Side-chain variants of a nanobody against a ricin B-type lectin domain

The target was the ricin B-type lectin domain of putative inactive polypeptide N-acetylgalactosaminyltransferase 12 from Drosophila melanogaster, and the binder was a 124-residue nanobody.

Target sequence: ASGHVKTLEFPKKCLTINAKSQNLFLERCSTNNTLQNWTLTYVKDLRVAGNICAEVRPNLRLGYSFCHSLGGRQSWHYDSVSNQLMSNTKCLEFTDELNIFLAICDAANGKQRWILD

Starting nanobody: EVQLVESGGGLVQPGGSLRLSCAASGFTGYPVAFIGWVRRAPGKGEELVARLYTYDGDTSYADSVKGRFTISADISKNTAYLQMNSLRVEDTAVYYCARIGIRLGERNTAKLYWGQGTLVTVSS

Here is the predicted structure of the unmutated complex.
């Protein structure tokens, strides 16, 4: 099923494709915004609009690209106990609406907690 | 109707060069955010070899082609290009151009568009 990827700390802030950047950003959640309608698929990619995937950039910022279904920088795992969204060995973290990146996992860090709904 | 049309494929010897073109039409109302070149080789999956973010002009390349391929665009001609130099047999594939168009408005949408592909064969 598809839905929002929200911060736990600010649950009205949703992961969104940014039309003006190669990086994703957080924007107010809306049920009618297809740029926020993500699916974590059985091949472990996080996709929106059918074939656009969240992708970890080489500089560890969170971006998007065409889905390739080959894992790597498009491979994601969600730990429902810690609320951490992980790619390889690093966890998704934000500091503000425009700065979303992969960092060393720290379960005590509230900026690494996400809701998939 | 949105159309992407690739051209420039063909047969080339190892070490040779080709320039692929991707002419776009019908994108009124869907500003383009992202242009890419994807290839499919026999028995292999899809590989995104080059990408261009139109907002800031940033580019990136798969490791397999870095230093040999260059993506570019001519906004006035609504055309993207892939310059492929120092071609190897492993570059043999059907090459597709693709675009992500993003529309902002009452309902924000994104859509992925594909061309029909152009065959590149690298063989002696």
């Amino acid at each position: 099923a598809s839905g929002h990827v929200k911060t736990l700390e600010f649950p009205k802030k949703c992961l969104t494709i940014n039309a003006k950047s190669q990086n994703l950003f957080l924007e107010r959640c809306s049920t009618n915004n297809t740029l926020q309608n993500w699916t974590l698929t059985y091949v472990k990619d996080l996709r929106v609009a059918g074939n656009i995937c969240a992708e970890v950039r080489p500089n560890l910022r969170l971006g998007y690209s065409f889905c390739h279904s080959l894992g790597g920088r498009q491979s994601w795992h969600y730990d429902s106990v810690s609320n951490q969204l992980m790619s390889n060995t690093k966890c998704l973290e934000f500091t503000d609406e425009l700065n979303i990146f992969l960092a060393i996992c720290d379960a005590a860090n509230g900026k690494q907690r996400w809701i998939l709904d | 109707e949105v159309q992407l049309v690739e051209s420039g494929g063909g047969l080339v010897q190892p070490g040779g060069s080709l320039r692929l073109s991707c002419a776009a039409s019908g994108f009124t109302g869907y500003p383009v955010a992202f242009i890419g070149w994807v290839r499919r080789a026999p028995g292999k999956g899809e590989e995104l070899v080059a990408r261009l973010y139109t907002y800031d002009g940033d580019t990136s390349y798969a490791d397999s082609v870095k230093g040999r391929f260059t993506i570019s665009a001519d906004i006035s001609k609504n055309t993207a290009y892939l310059q492929m130099n120092s071609l190897r047999v492993e570059d043999t594939a059907v090459y597709y151009c693709a675009r992500i168009g993003i529309r902002l408005g009452e309902r924000n949408t994104a859509k992925l568009y594909w061309g029909q592909g152009t065959l590149v064969t690298v063989s002696s």

The site comprised target strand residues V48, N51, I52 and Y64 to F66, together with loop residues I17, A19 to Q22, N32 to L35, A49 and H68. Numbering is sequential along each chain and follows no antibody scheme. All structures and binding outcomes described here came from computation, not measurement. Each mutant was compared with the reference, the best design up to that point, beginning with the starting nanobody.

1. D56Y replaced a CDR2 aspartate that hydrogen-bonded to target Q22. Predicted affinity was lower, and D56 stayed. The mutant could not be placed reliably on the target, so the cause is uncertain, but a bulky ring may be a poor substitute for a small polar group here.

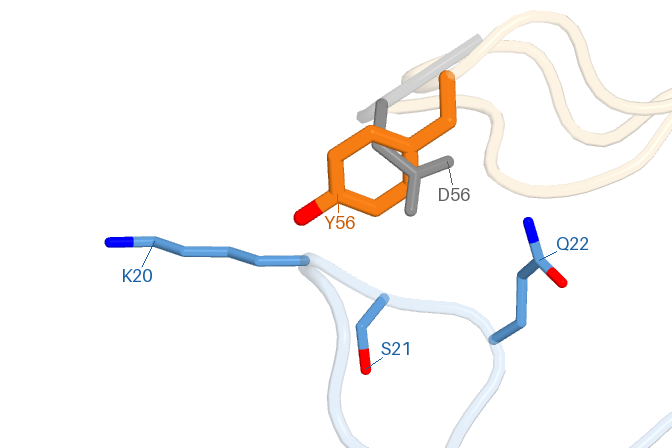
D56Y, with the old side chain in gray, the new one in orange and target K20, S21 and Q22 in blue. Each close-up shows one of several predicted models, with close polar atoms joined by dashes; some don't hold up in repeat predictions, and the text doesn't count them.

2. T109V exchanged a hydroxyl for a methyl in a CDR3 residue that rested against target T34. Predicted affinity was essentially unchanged, and the reference stood. Valine only grazed target T34 and L35, and binder I100 lost contact with target Y64. The hydroxyl apparently contributed little.

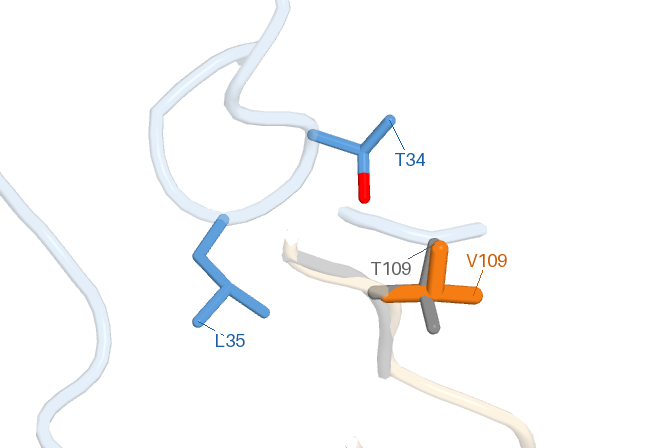
T109V beside target T34 and L35.

3. L112V shortened a CDR3 leucine that lay against target N51 and F66. The mutation was predicted to stabilize the complex greatly, and this mutant became the reference. Valine kept both contacts and added target I52. A side chain branched at the β-carbon, close to the backbone, probably fitted this strand surface better than leucine, which branches farther out.

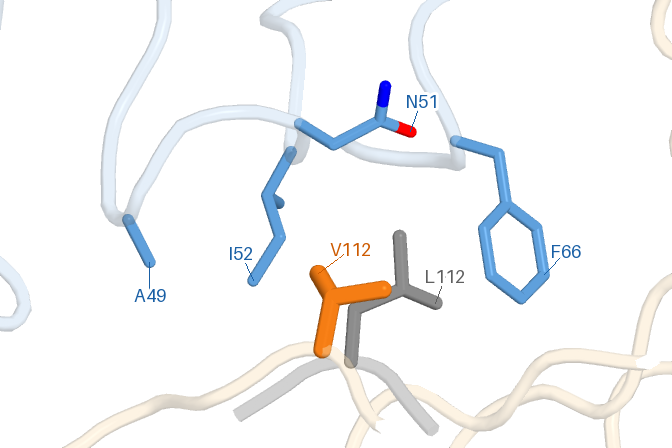
L112V with target A49, N51, I52 and F66.

4. I102T put a hydroxyl into CDR3 where isoleucine touched target A19, L35 and Y64. Predicted affinity was much lower, so I102 was retained. Threonine made only a glancing contact with target A19, and binder D58, L104 and N108 lost interactions with target Q22, A19 and N33, respectively. A smaller, more polar residue probably left this hydrophobic patch poorly covered.

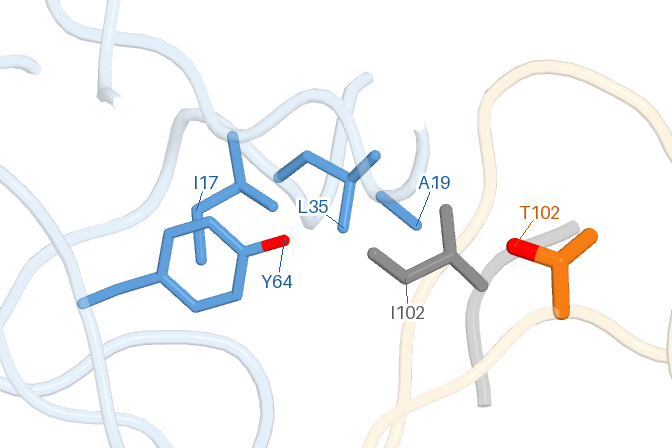
I102T among target I17, A19, L35 and Y64.

5. V112I added a carbon to the CDR3 valine that contacted target N51, I52 and F66. This made little difference to predicted affinity, and V112 remained. Isoleucine had the same partners, while binder I102 gained contact with target I17. Since isoleucine is as large as leucine but β-branched like valine, shape seemed to matter more than size at this position.

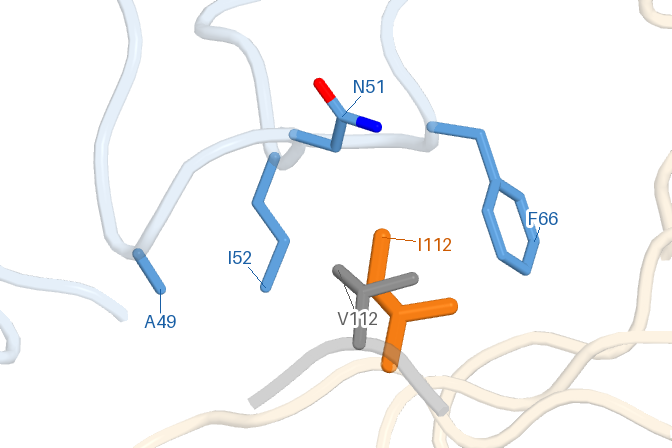
V112I with target A49, N51, I52 and F66.

6. A110H placed an imidazole ring in CDR3 where alanine lightly touched target I17, T34, L35, A49 and I52. It was predicted to destabilize the complex severely and was dropped. No dependable binding geometry emerged. A rigid, polar ring may have been too large for these mostly nonpolar surroundings.

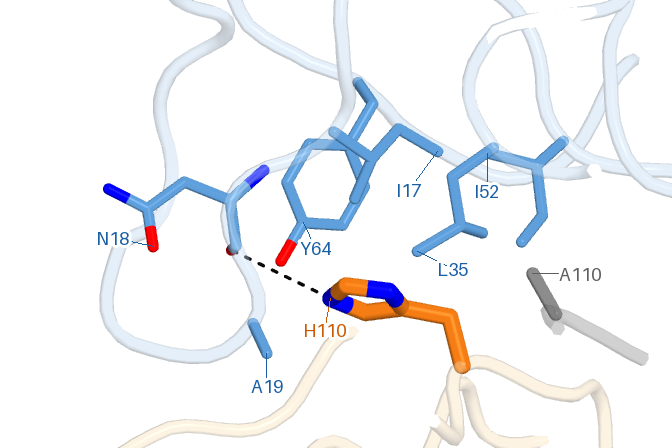
A110H among target I17, A19, L35, I52 and Y64.

7. L104F enlarged a CDR3 leucine that leaned on target A19. The mutant had much lower predicted affinity, and leucine was kept. Phenylalanine still met target A19, so the contacts did not explain the loss.

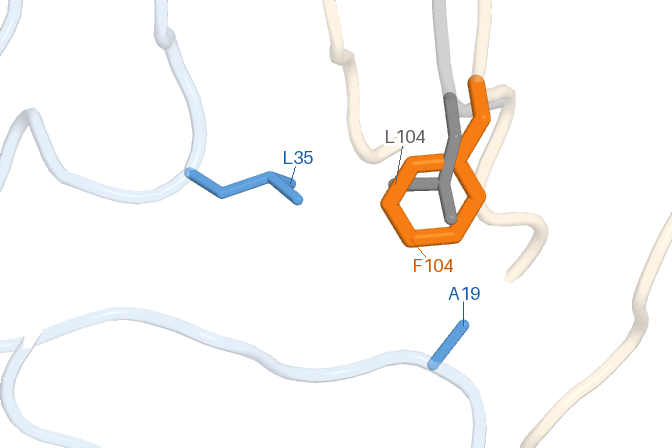
L104F near target A19 and L35.

8. A110V added two methyl groups to the CDR3 alanine that skimmed target I17, T34, L35, A49 and I52. Predicted affinity was higher, making this mutant the reference. Valine nestled against target I17, L35 and I52, and its backbone hydrogen-bonded to target T34. Binder N108 lost a backbone hydrogen bond to that threonine, while binder R107 gained contact with target N32. Valine probably filled a small hydrophobic hollow that alanine left partly empty and histidine could not fit.

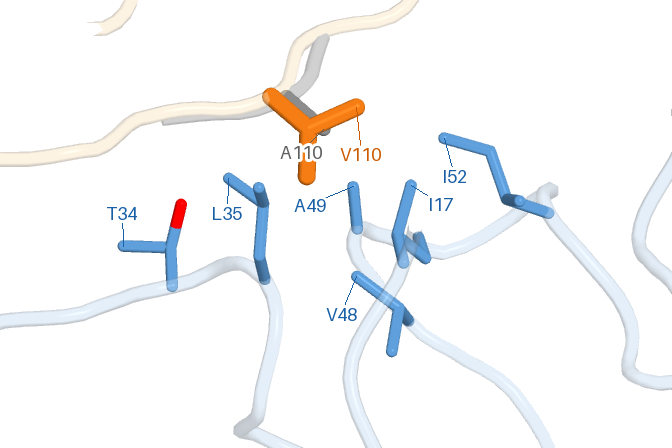
A110V among target I17, T34, L35 and I52.

9. D56E lengthened the CDR2 aspartate, which in this reference only brushed target Q22. The complex was predicted to be about as stable as before, so D56 stayed. Glutamate hydrogen-bonded to target Q22; binder R51 gained contact with target S65, and binder W114 lost contact with target N51. Either acid seemed acceptable where tyrosine had not been.

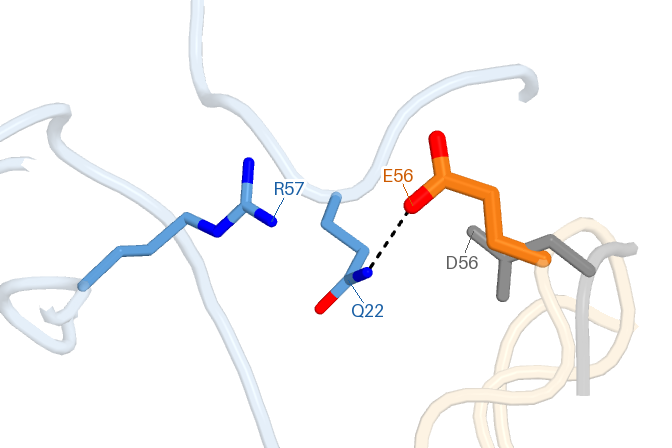
D56E with target Q22 and R57.

10. P31I replaced a CDR1 proline that had no lasting contact with the target. The mutation was predicted to stabilize the complex and was carried into the reference. Isoleucine scarcely reached target A19, but binder I100 and V112 picked up contacts with target S65 and F66, respectively. The benefit may have been indirect, with removal of the proline letting the loops settle differently.

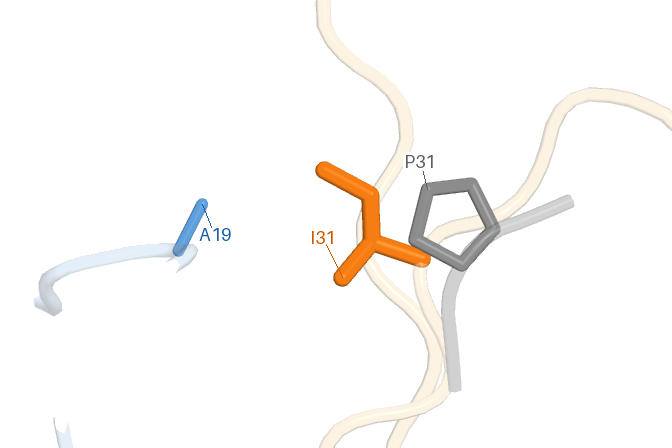
P31I near target A19.

11. V110F introduced an aromatic ring where the CDR3 valine contacted target I17, L35 and I52 and made a backbone hydrogen bond to target T34. Predicted affinity was far lower, and V110 was retained. Phenylalanine additionally reached target A19 and Y64, and binder R51 formed a salt bridge with target E55. However, the hydrogen bond disappeared, and binder F34, L104 and R107 lost contacts. The ring probably overfilled the hollow and displaced its neighbours.

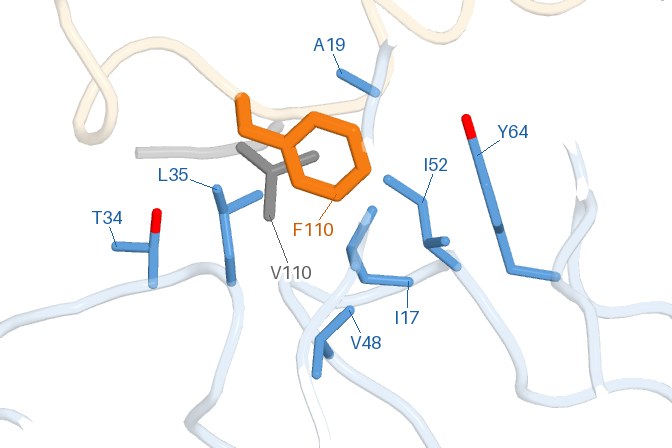
V110F among target I17, A19, T34, L35, I52 and Y64.

12. E106K reversed the charge of a CDR3 residue that had no persistent partner on the target. Predicted affinity hardly moved, leaving the reference in place. Lysine found no regular partner either, which suggested that charge here mattered little to the interface.

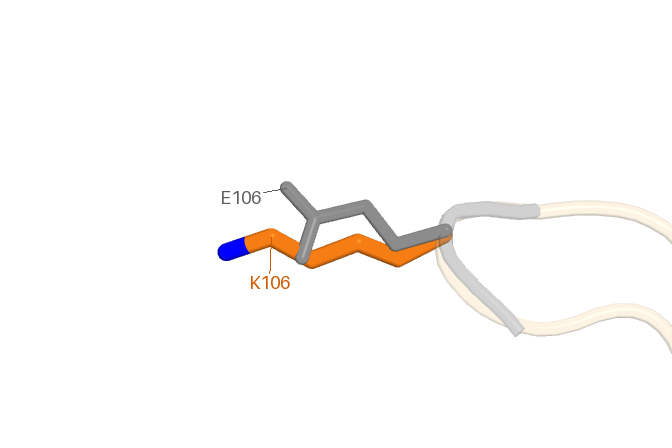
E106K, with no target residue near enough to be drawn.

13. D58E extended a CDR2 aspartate that lay in marginal contact with target Q22. It was predicted neither to stabilize nor to destabilize the complex appreciably and was not adopted. Glutamate hydrogen-bonded to target Q22, and binder R51 formed a salt bridge with target E55. The cost of removing water from these polar groups may have offset their pairing.

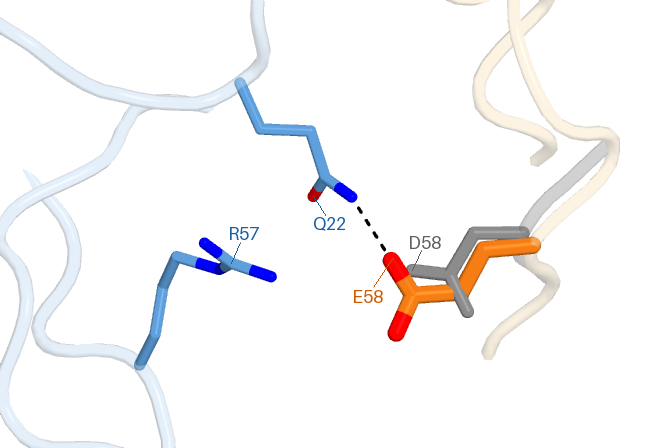
D58E with target Q22 and R57.

14. Y55D removed a CDR2 tyrosine that lay along target K20 and hydrogen-bonded to the backbone of target A19. Predicted affinity was similar, and Y55 stayed. Aspartate made no sustained target contact, and binder I102, L104 and R107 each lost some packing. Meanwhile, binder I31 met target A19 and binder R107 hydrogen-bonded to the backbone of target T31, which may have compensated.

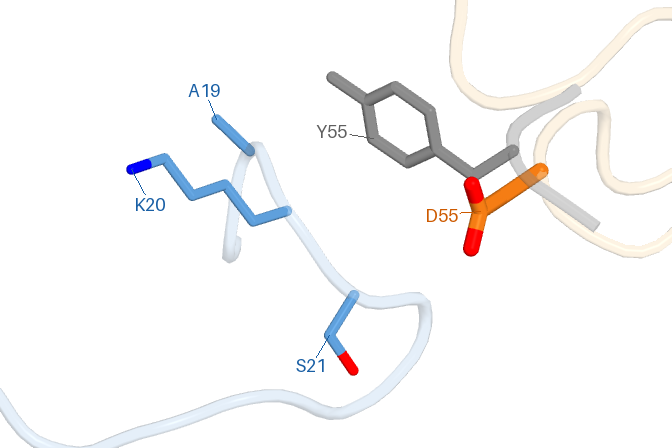
Y55D beside target A19, K20 and S21.

15. I100F enlarged a CDR3 isoleucine seated against target I52, S65 and F66. Strong destabilization of the complex was predicted, and the mutation was discarded. The mutant had no trustworthy bound arrangement from which to read contacts. The ring plausibly did not fit the space over the target strands.

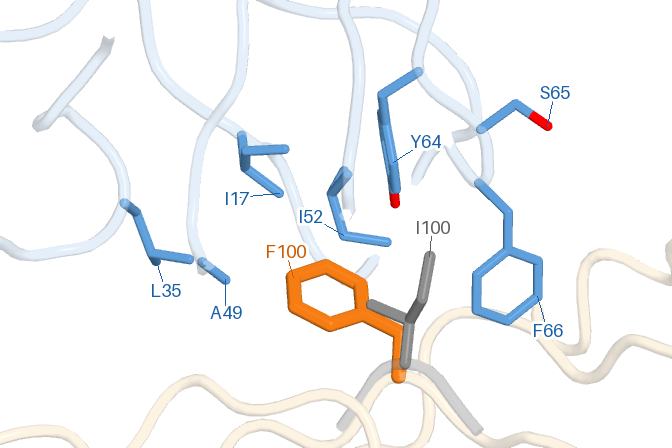
I100F with target residues including I52, Y64, S65 and F66.

16. I100L moved the branch point of the same isoleucine, in contact with target I52, S65 and F66, without changing its size. Predicted affinity was much lower, so I100 remained. Leucine touched target I52 and Y64 but no longer S65 or F66, and binder F34, V110 and V112 lost contacts with target Q22, I52 and N51, respectively. New interactions by binder I31, R51 and D56 did not make up the difference. This position appeared to require the shape of isoleucine as well as its hydrophobicity.

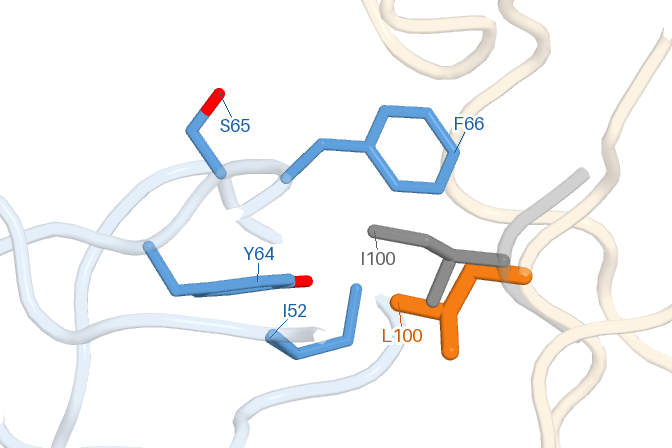
I100L with target I52, Y64, S65 and F66.

17. D58S removed the charge from the CDR2 aspartate that just reached target Q22. Predicted affinity stayed about level, and the reference was kept. Serine touched that glutamine just as lightly, while binder R51 gained a salt bridge with target E55 and contact with target S65. With aspartate, glutamate and serine all comparable, position 58 seemed not to need a charge.

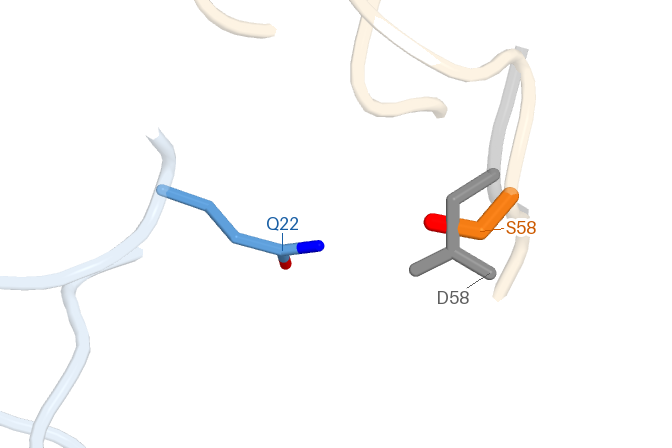
D58S beside target Q22.

The best design was mutant 10, which carried L112V, A110V and P31I. Its predicted affinity was far higher than that of the starting nanobody, and its interface was modelled with confidence.

Final nanobody: EVQLVESGGGLVQPGGSLRLSCAASGFTGYIVAFIGWVRRAPGKGEELVARLYTYDGDTSYADSVKGRFTISADISKNTAYLQMNSLRVEDTAVYYCARIGIRLGERNTVKVYWGQGTLVTVSS

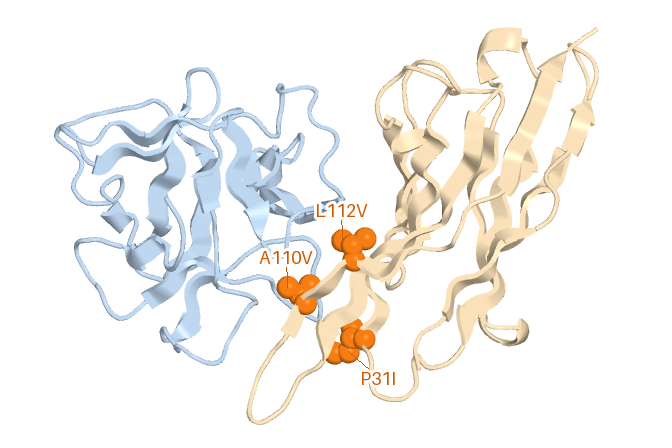
The final complex, with the target in pale blue, the binder in pale orange and the side chains that differ from the start as orange spheres.

For this target, the predictions favored closely fitted aliphatic side chains in CDR3. Binder position 100 did best with isoleucine over target I52, S65 and F66, and position 112 with β-branched valine or isoleucine against target N51, I52 and F66. Valine suited binder position 110, in the hollow formed by target I17, L35 and I52, while binder I102 and L104 covered target A19. In CDR1, isoleucine was preferred to proline at position 31. Binder F34, L48, R51 and A98 also surrounded target F66, and binder Y53 and N108 hydrogen-bonded to the backbone of target loops, but these positions were not varied.

The predictions disfavored aromatic rings at binder positions 56, 100, 104 and 110, leucine at 100 and 112, and threonine at 102. The charge changes tried at binder positions 55, 58 and 106, and the added hydrogen bonds to target Q22, brought no clear gain. Higher predicted affinity came mainly from matching the shape of the target's nonpolar surface without overfilling it.